Single and combined changes in a minibinder designed against shikimate kinase

The target was shikimate kinase from Betaproteobacteria.

Target sequence: MPNIQLVGIFIVSKQNNIFLIGLMGAGKTTIGKQLSQRLGKTFYDTDHEVEKRTGVKVSVIFELEGEAGFRKREAGVIKDLALLDDIVLATGGGAVLSEANRQVLQNNGHVIYLRAAVDDLWKRMRWDKQRPLLQNVDIRATLEALYTERHPLYTETANLIVDTGRHPAAVLINQIKKAYLKR

Starting binder sequence: MLSKEELFEKMKTDLRRIAKNNGYDSKKAERLIKNMEKDYESFDKDEDKIKDSDNGWIELFIFIMKKGK

The two are predicted to dock like this:
Amino acid sequence: MPNIQLVGIFIVSKQNNIFLIGLMGAGKTTIGKQLSQRLGKTFYDTDHEVEKRTGVKVSVIFELEGEAGFRKREAGVIKDLALLDDIVLATGGGAVLSEANRQVLQNNGHVIYLRAAVDDLWKRMRWDKQRPLLQNVDIRATLEALYTERHPLYTETANLIVDTGRHPAAVLINQIKKAYLKR
Amino acid sequence: MLSKEELFEKMKTDLRRIAKNNGYDSKKAERLIKNMEKDYESFDKDEDKIKDSDNGWIELFIFIMKKGK
């Protein structure tokens, strides 16, 4: 029951899927799109897929249904997309809060945690590199709290952890591709 | 396609609606929106670097508002 049975055709239980997890600002969408192009896979983004299915922006879902409503829709999207083959999926930063989501991802593909230091995440969310890093301490402190809460979940869910640091996307994609092809 | 100014106003409107419908403290929400507006106004339009930041701002807002609820 916990695995795909072979029934007249040889179905591999772990599709050629790559799932990207990590905090907002880690580059999941940017890296995911480029990685999918380099590997010939189809790219999906959970937030975009939720918007496609509902016909409304994620902000409207949070407005009308709250976080719980968004998380329910997010889980449905992850469940459906994980059953596809040959995809790269960029997940939302909170997707790992659900144990069901962690299991679906782990069972259906190769999970990559794009890990970055909080200072690097904050810099990537800012467009103006000349501003002092601590000008808005509440936002940076919030990223630290999110990291502390979610880092253990990302770590236990991932098959591969990639430290993004300040590397260009091309460097990270080559690192991921090399590690992925060795498995 | 929305201008940068139109995107600011849309984001602020969305966050206010989220706060109202989820019962968050309106004074705290307005302070946070003002802080986020300052950071958002400094952002470059280089969308290729950080593409998942739009919903990231919503997630940060929700996380902060839940902690101080």

All structures and binding effects described here were computed, and none was measured.

The first variant, p.Asp39Met in the binder's second helix, was a better predicted binder than the starting design. The starting design could not be placed reliably on the target, whereas Met39 lay against target Met125 and Ile139. A nonpolar side chain probably suited this patch better than a carboxylate, which is costly to bury. The variant became the working design.

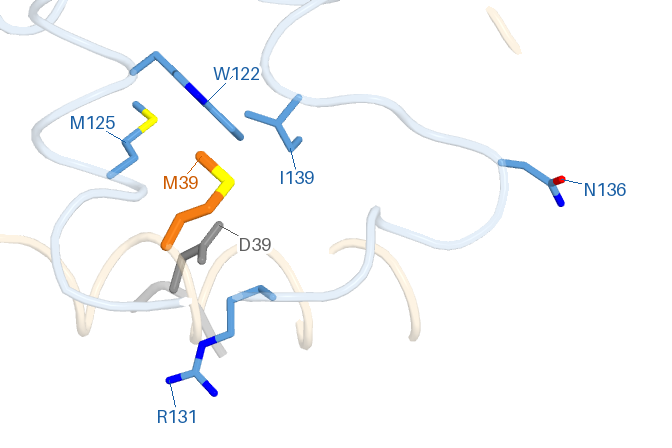
The p.Asp39Met change near target Met125 and Ile139, with the old side chain in gray, the new one in orange and target residues in blue. In every panel, a dashed line is a polar contact in that particular model; the text follows the consensus of the predictions, so the two can differ.

With p.Lys66Phe in the third helix, predicted binding was much weaker. Lys66 had formed a salt bridge with target Glu67, which an aromatic ring cannot do, and the variant had no dependable docked position. The charge pair may have helped to fix the binder's orientation. Lys66 was retained.

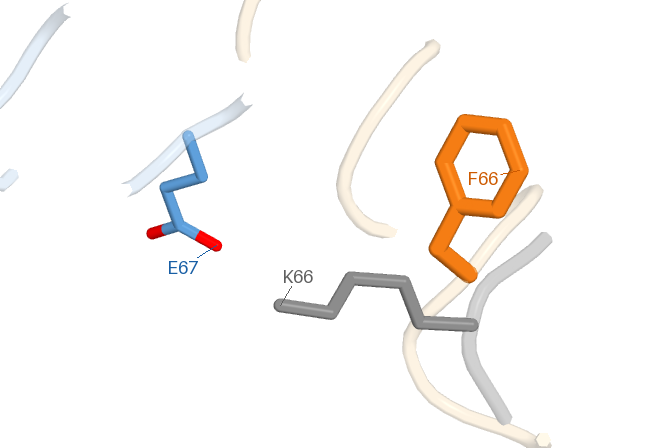
The p.Lys66Phe change with target Glu67.

The combination of p.Ile50Phe, p.Asp52Met and p.Lys67Arg was strongly favored by the calculation. In the loop before the binder's third helix, Ile50 had touched target Gly25, while Phe50 spread across Ala26, Gly27, Thr30, Ile31, Thr164, Ala169 and Leu172. Asp52 had lacked a stable partner, but Met52 rested on target Met24 and Met125. Binder position 67 only grazed target Ala145 in either form. Greater nonpolar burial by the loop was a plausible explanation, although no change was tested alone. All three entered the working design.

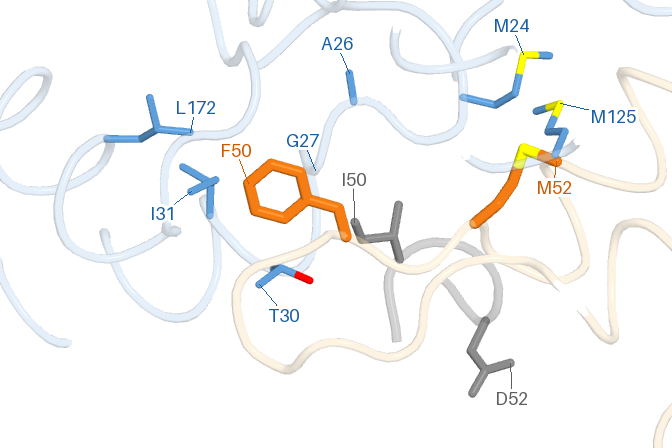
The p.Ile50Phe and p.Asp52Met changes among target Met24, Ala26, Gly27, Thr30, Ile31, Met125 and Leu172.

Adding p.Leu32Ala and p.Gly56Glu gave a better predicted binder. Position 32, in the second helix, had no lasting target contact before or after. In the third helix, Gly56 had only brushed target Met24, whereas Glu56 packed against it and formed a salt bridge with target Lys28. Binder Lys49 also gained hydrogen bonds to the backbone of target Gly27 and His167, while Phe50 lost some packing. The new charge pair and the replacement of a flexible glycine in a helix may both have helped, but the changes were not separated. Both were carried forward.

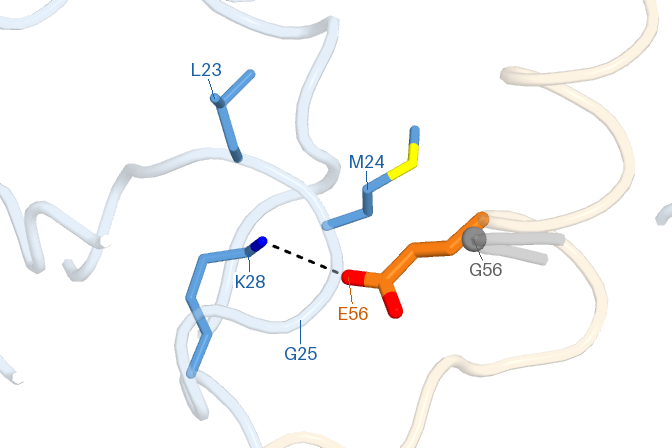
The p.Gly56Glu change beside target Met24 and Lys28.

Predicted binding was about the same after p.Glu47Tyr, p.Glu56Phe and p.Phe63Glu. In the binder loop, Tyr47 kept little of the contact that Glu47 had made with target Arg124. Phe56 still covered target Met24 but lacked the salt bridge to Lys28. Binder Phe63 had lain on target Thr142, Ala145 and Leu146; its replacement kept Leu146 and paired with Arg150, but sat near the like charge of Glu67. Gains and losses may have canceled, and the working design was unchanged.

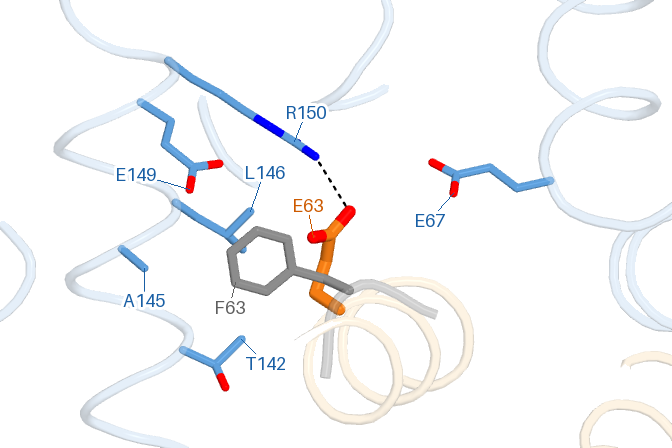
The p.Phe63Glu change near target Glu67, Thr142, Ala145, Leu146 and Arg150.

The charge reversal p.Glu47Lys was neither favored nor disfavored by the calculation. Lys47 lost the contact with target Arg124, while binder Phe43 picked one up and binder Asn35 reached target Ile139. Position 47 therefore seemed to matter little. The change was not kept.

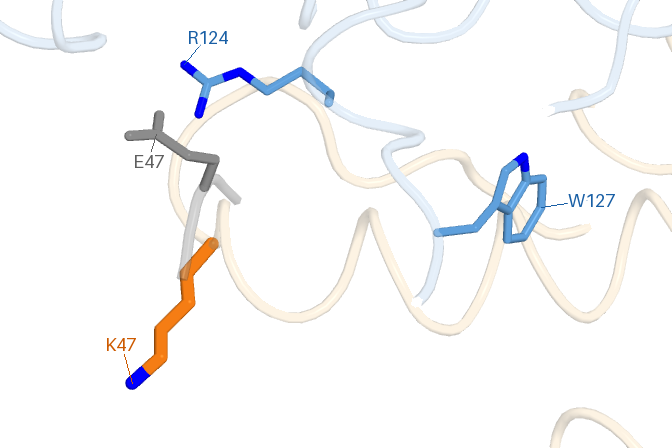
The p.Glu47Lys change near target Arg124 and Trp127.

In the first helix, p.Asn21Pro produced a comparable predicted binder. Both side chains packed against target Glu63. Proline often disrupts helices, but no net cost was apparent here. The working design kept Asn21.

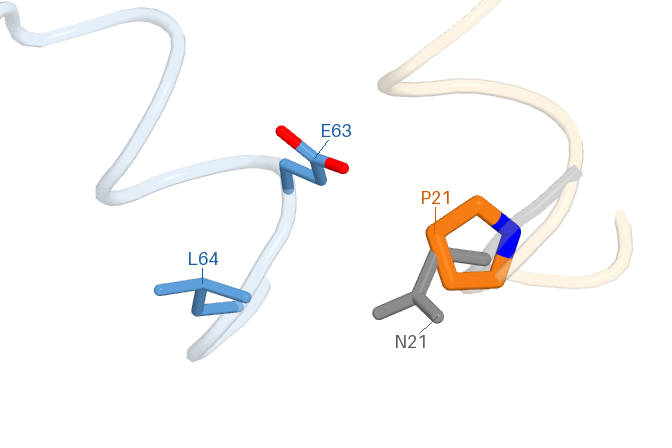
The p.Asn21Pro change beside target Glu63 and Leu64.

Predicted binding also held steady with p.Met39Ile. Ile39 touched target Met125 and Ile139 just as Met39 had, suggesting that this site called for nonpolar character more than for a particular shape. Met39 remained in place.

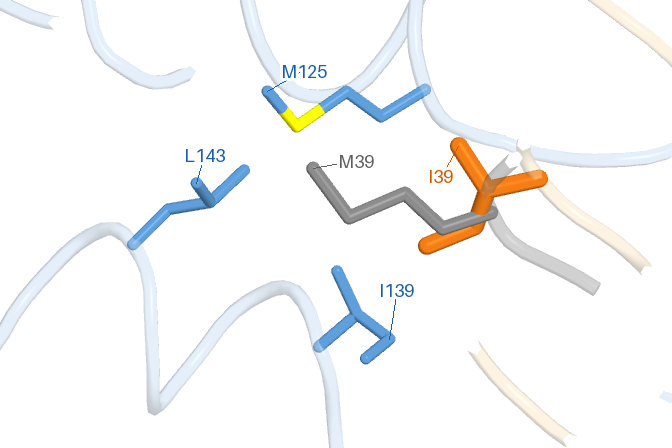
The p.Met39Ile change against target Met125 and Ile139.

The third-helix change p.Glu59Lys made predicted binding stronger. Glu59 had formed a salt bridge with target Arg71 but had also been close to acidic Glu74. Lys59 instead paired with target Asp47 and lay against Phe62 and Phe70. Lysine probably fitted because its amine could meet an acid while its hydrocarbon stem covered the aromatic rings. This variant became the working design.

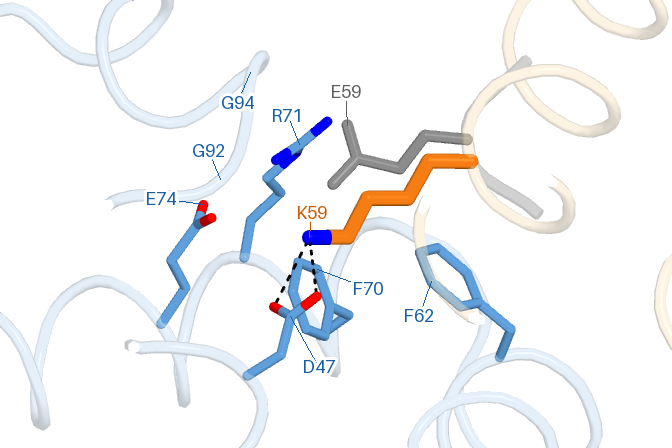
The p.Glu59Lys change among target Asp47, Phe62, Phe70, Arg71 and Glu74.

Together, p.Arg17Lys and p.Lys49Glu left predicted binding essentially unchanged. Position 17, in the first helix, stayed against target Glu63. Lys49 had hydrogen-bonded to the backbone of target Gly27 and His167 and packed on Thr30, Ile31, Thr164 and Leu172. Glu49 made hydrogen bonds with target Thr30 and Ala169 instead, while binder Phe50 gained contact with target Gly27, Thr30 and Ile31. The loop appeared able to settle in more than one way. Neither change was adopted.

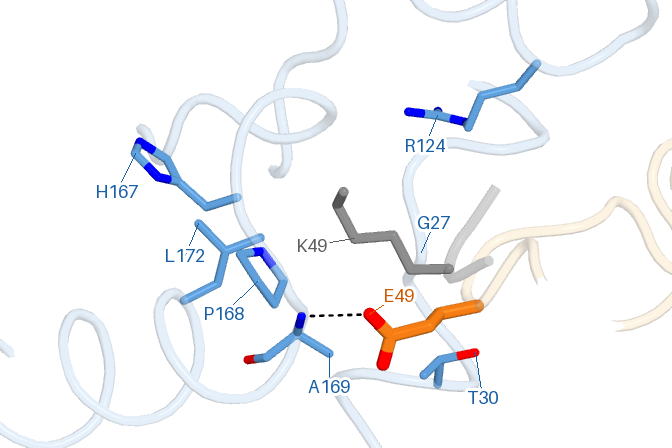
The p.Lys49Glu change near target Gly27, Thr30, His167, Ala169 and Leu172.

The variant carrying p.Asn21Leu and p.Lys38Glu was a poorer predicted binder. Leu21 still packed on target Glu63. In the second helix, Lys38 had skimmed target Trp127 and Gln135, and Glu38 was equally marginal beside Arg131 and Leu133. Elsewhere, binder Ile18 and Asn22 lost their contacts with target Phe62, although binder Asn35 gained a hydrogen bond to target Asn136. A loosened first helix could have explained the result, but neither change could be singled out. Both were discarded.

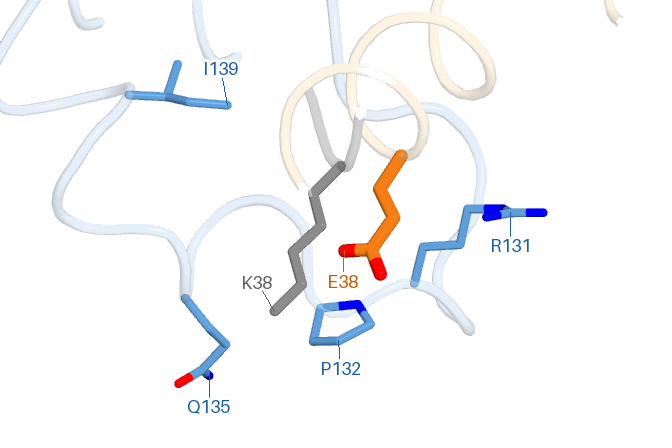
The p.Lys38Glu change near target Arg131 and Gln135.

The pair p.Ile18Ser and p.Arg67His was strongly disfavored by the calculation. Ile18 had packed against target Ser59, Phe62 and Glu63, whereas the small, polar Ser18 scarcely reached Glu63. Neighboring binder residues Asp14, Arg17 and Asn22 also lost contacts, and His67 did not maintain the contact of Arg67 with target Ala145. Ile18 may have anchored the first helix, although its effect was not isolated. The working design stayed as it was.

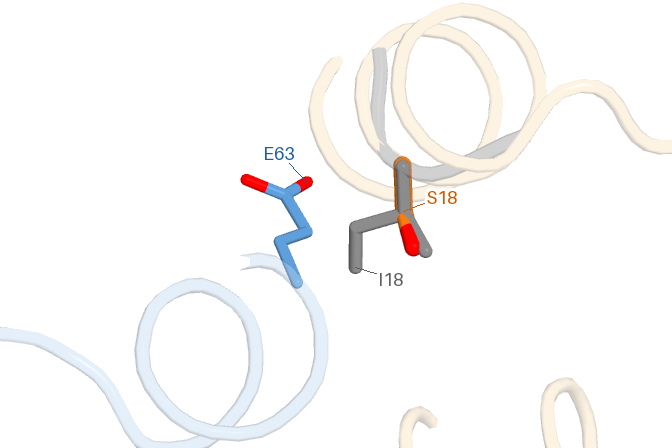
The p.Ile18Ser change beside target Glu63, with the old binder laid onto the new pose.

Introducing p.Glu41Ser and p.Ile62Val made no clear difference to predicted binding. Position 41, in the second helix, had no regular target partner in either form. In the third helix, the shorter Val62 preserved the packing of Ile62 on target Phe62 and Glu67, which probably explained the tolerance. These changes were not carried forward.

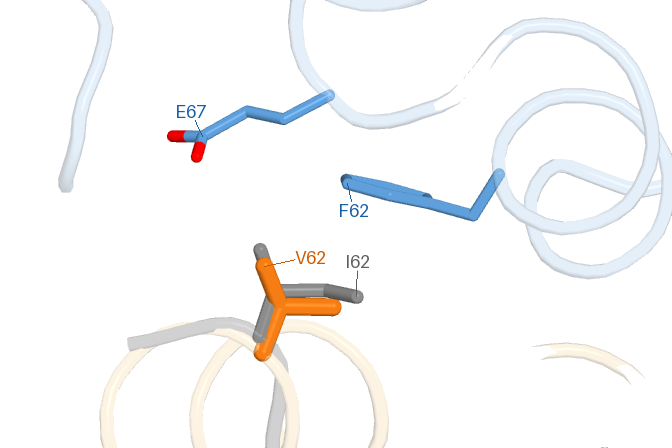
The p.Ile62Val change against target Phe62 and Glu67.

Predicted binding was weaker with p.Asn55Asp in the third helix. Asn55 had hydrogen-bonded to target Glu51 and packed on Val58. Asp55 kept the packing but lost the hydrogen bond and placed a negative charge near target Asp47 and Glu51. Because the two side chains are nearly the same shape, repulsion and the loss of a donor were the likely causes. Asn55 was retained.

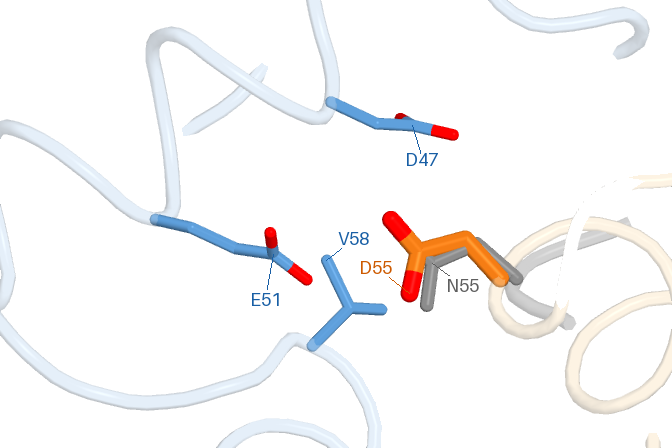
The p.Asn55Asp change among target Asp47, Glu51 and Val58.

The calculation favored p.Asn22Gln combined with p.Arg31Glu. In the first helix, Asn22 had hydrogen-bonded to the backbone of target Phe62; the longer Gln22 also reached the backbone of Glu63 and packed on Gly66. Position 31, in the second helix, remained without a stable target contact. Binder Phe43 gained packing on target Leu121 and a backbone hydrogen bond with Arg124, while binder Lys49 moved from target Gly27, His167 and Leu172 toward Arg124. The added reach of glutamine may have contributed, but it was not tested alone. Both changes were kept.

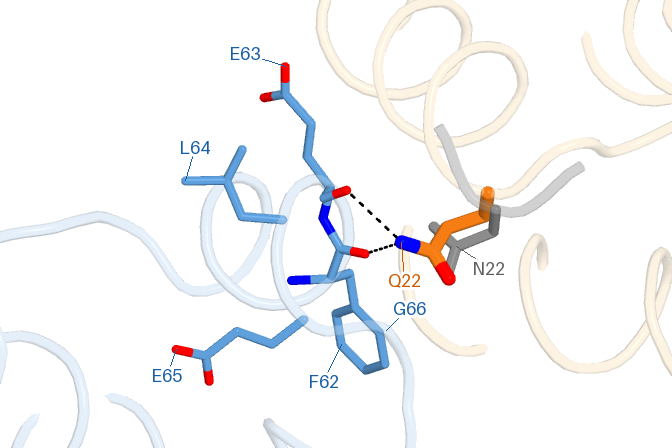
The p.Asn22Gln change beside target Phe62, Glu63 and Gly66.

This last variant was the best overall, a much better predicted binder than the starting design, with a confidently modeled interface. It carried p.Asn22Gln, p.Arg31Glu, p.Leu32Ala, p.Asp39Met, p.Ile50Phe, p.Asp52Met, p.Gly56Glu, p.Glu59Lys and p.Lys67Arg.

Final binder sequence: MLSKEELFEKMKTDLRRIAKNQGYDSKKAEEAIKNMEKMYESFDKDEDKFKMSDNEWIKLFIFIMKRGK

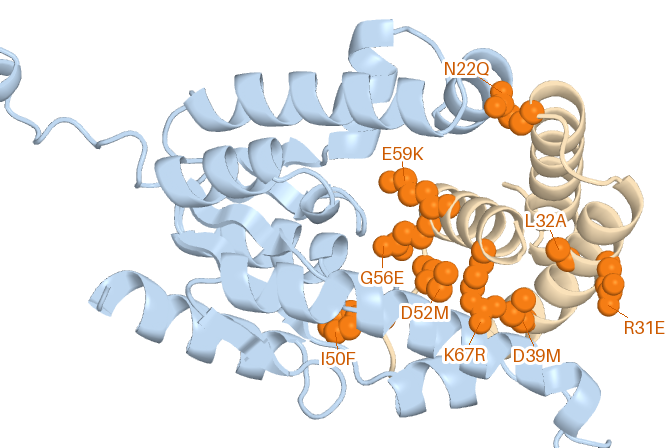
The final complex, with the target in pale blue, the binder in pale orange and side chains that differ from the start as orange spheres.

Overall, the predictions favored nonpolar side chains over the target's hydrophobic patches: Met or Ile at binder position 39 against target Met125 and Ile139, and Met at 52 against target Met24 and Met125. The favored designs also had Phe at 50 across the surface around target Ile31 and Leu172, and Ile at 18 against target Phe62. Near the target's acids, the predictions favored Lys at 59 for Asp47, Lys at 66 for Glu67 and neutral Asn at 55 for Glu51. Gln at 22, bonding to the target backbone, and Glu at 56, paired with target Lys28, accompanied predicted gains, although Glu56 was replaceable in one combination. Binder positions 47, 49 and 62 tolerated the alternatives tried. The calculations argued against an acid at 39, 55 or 59, against an aromatic ring in place of Lys66 and, less certainly, against a small polar residue at 18.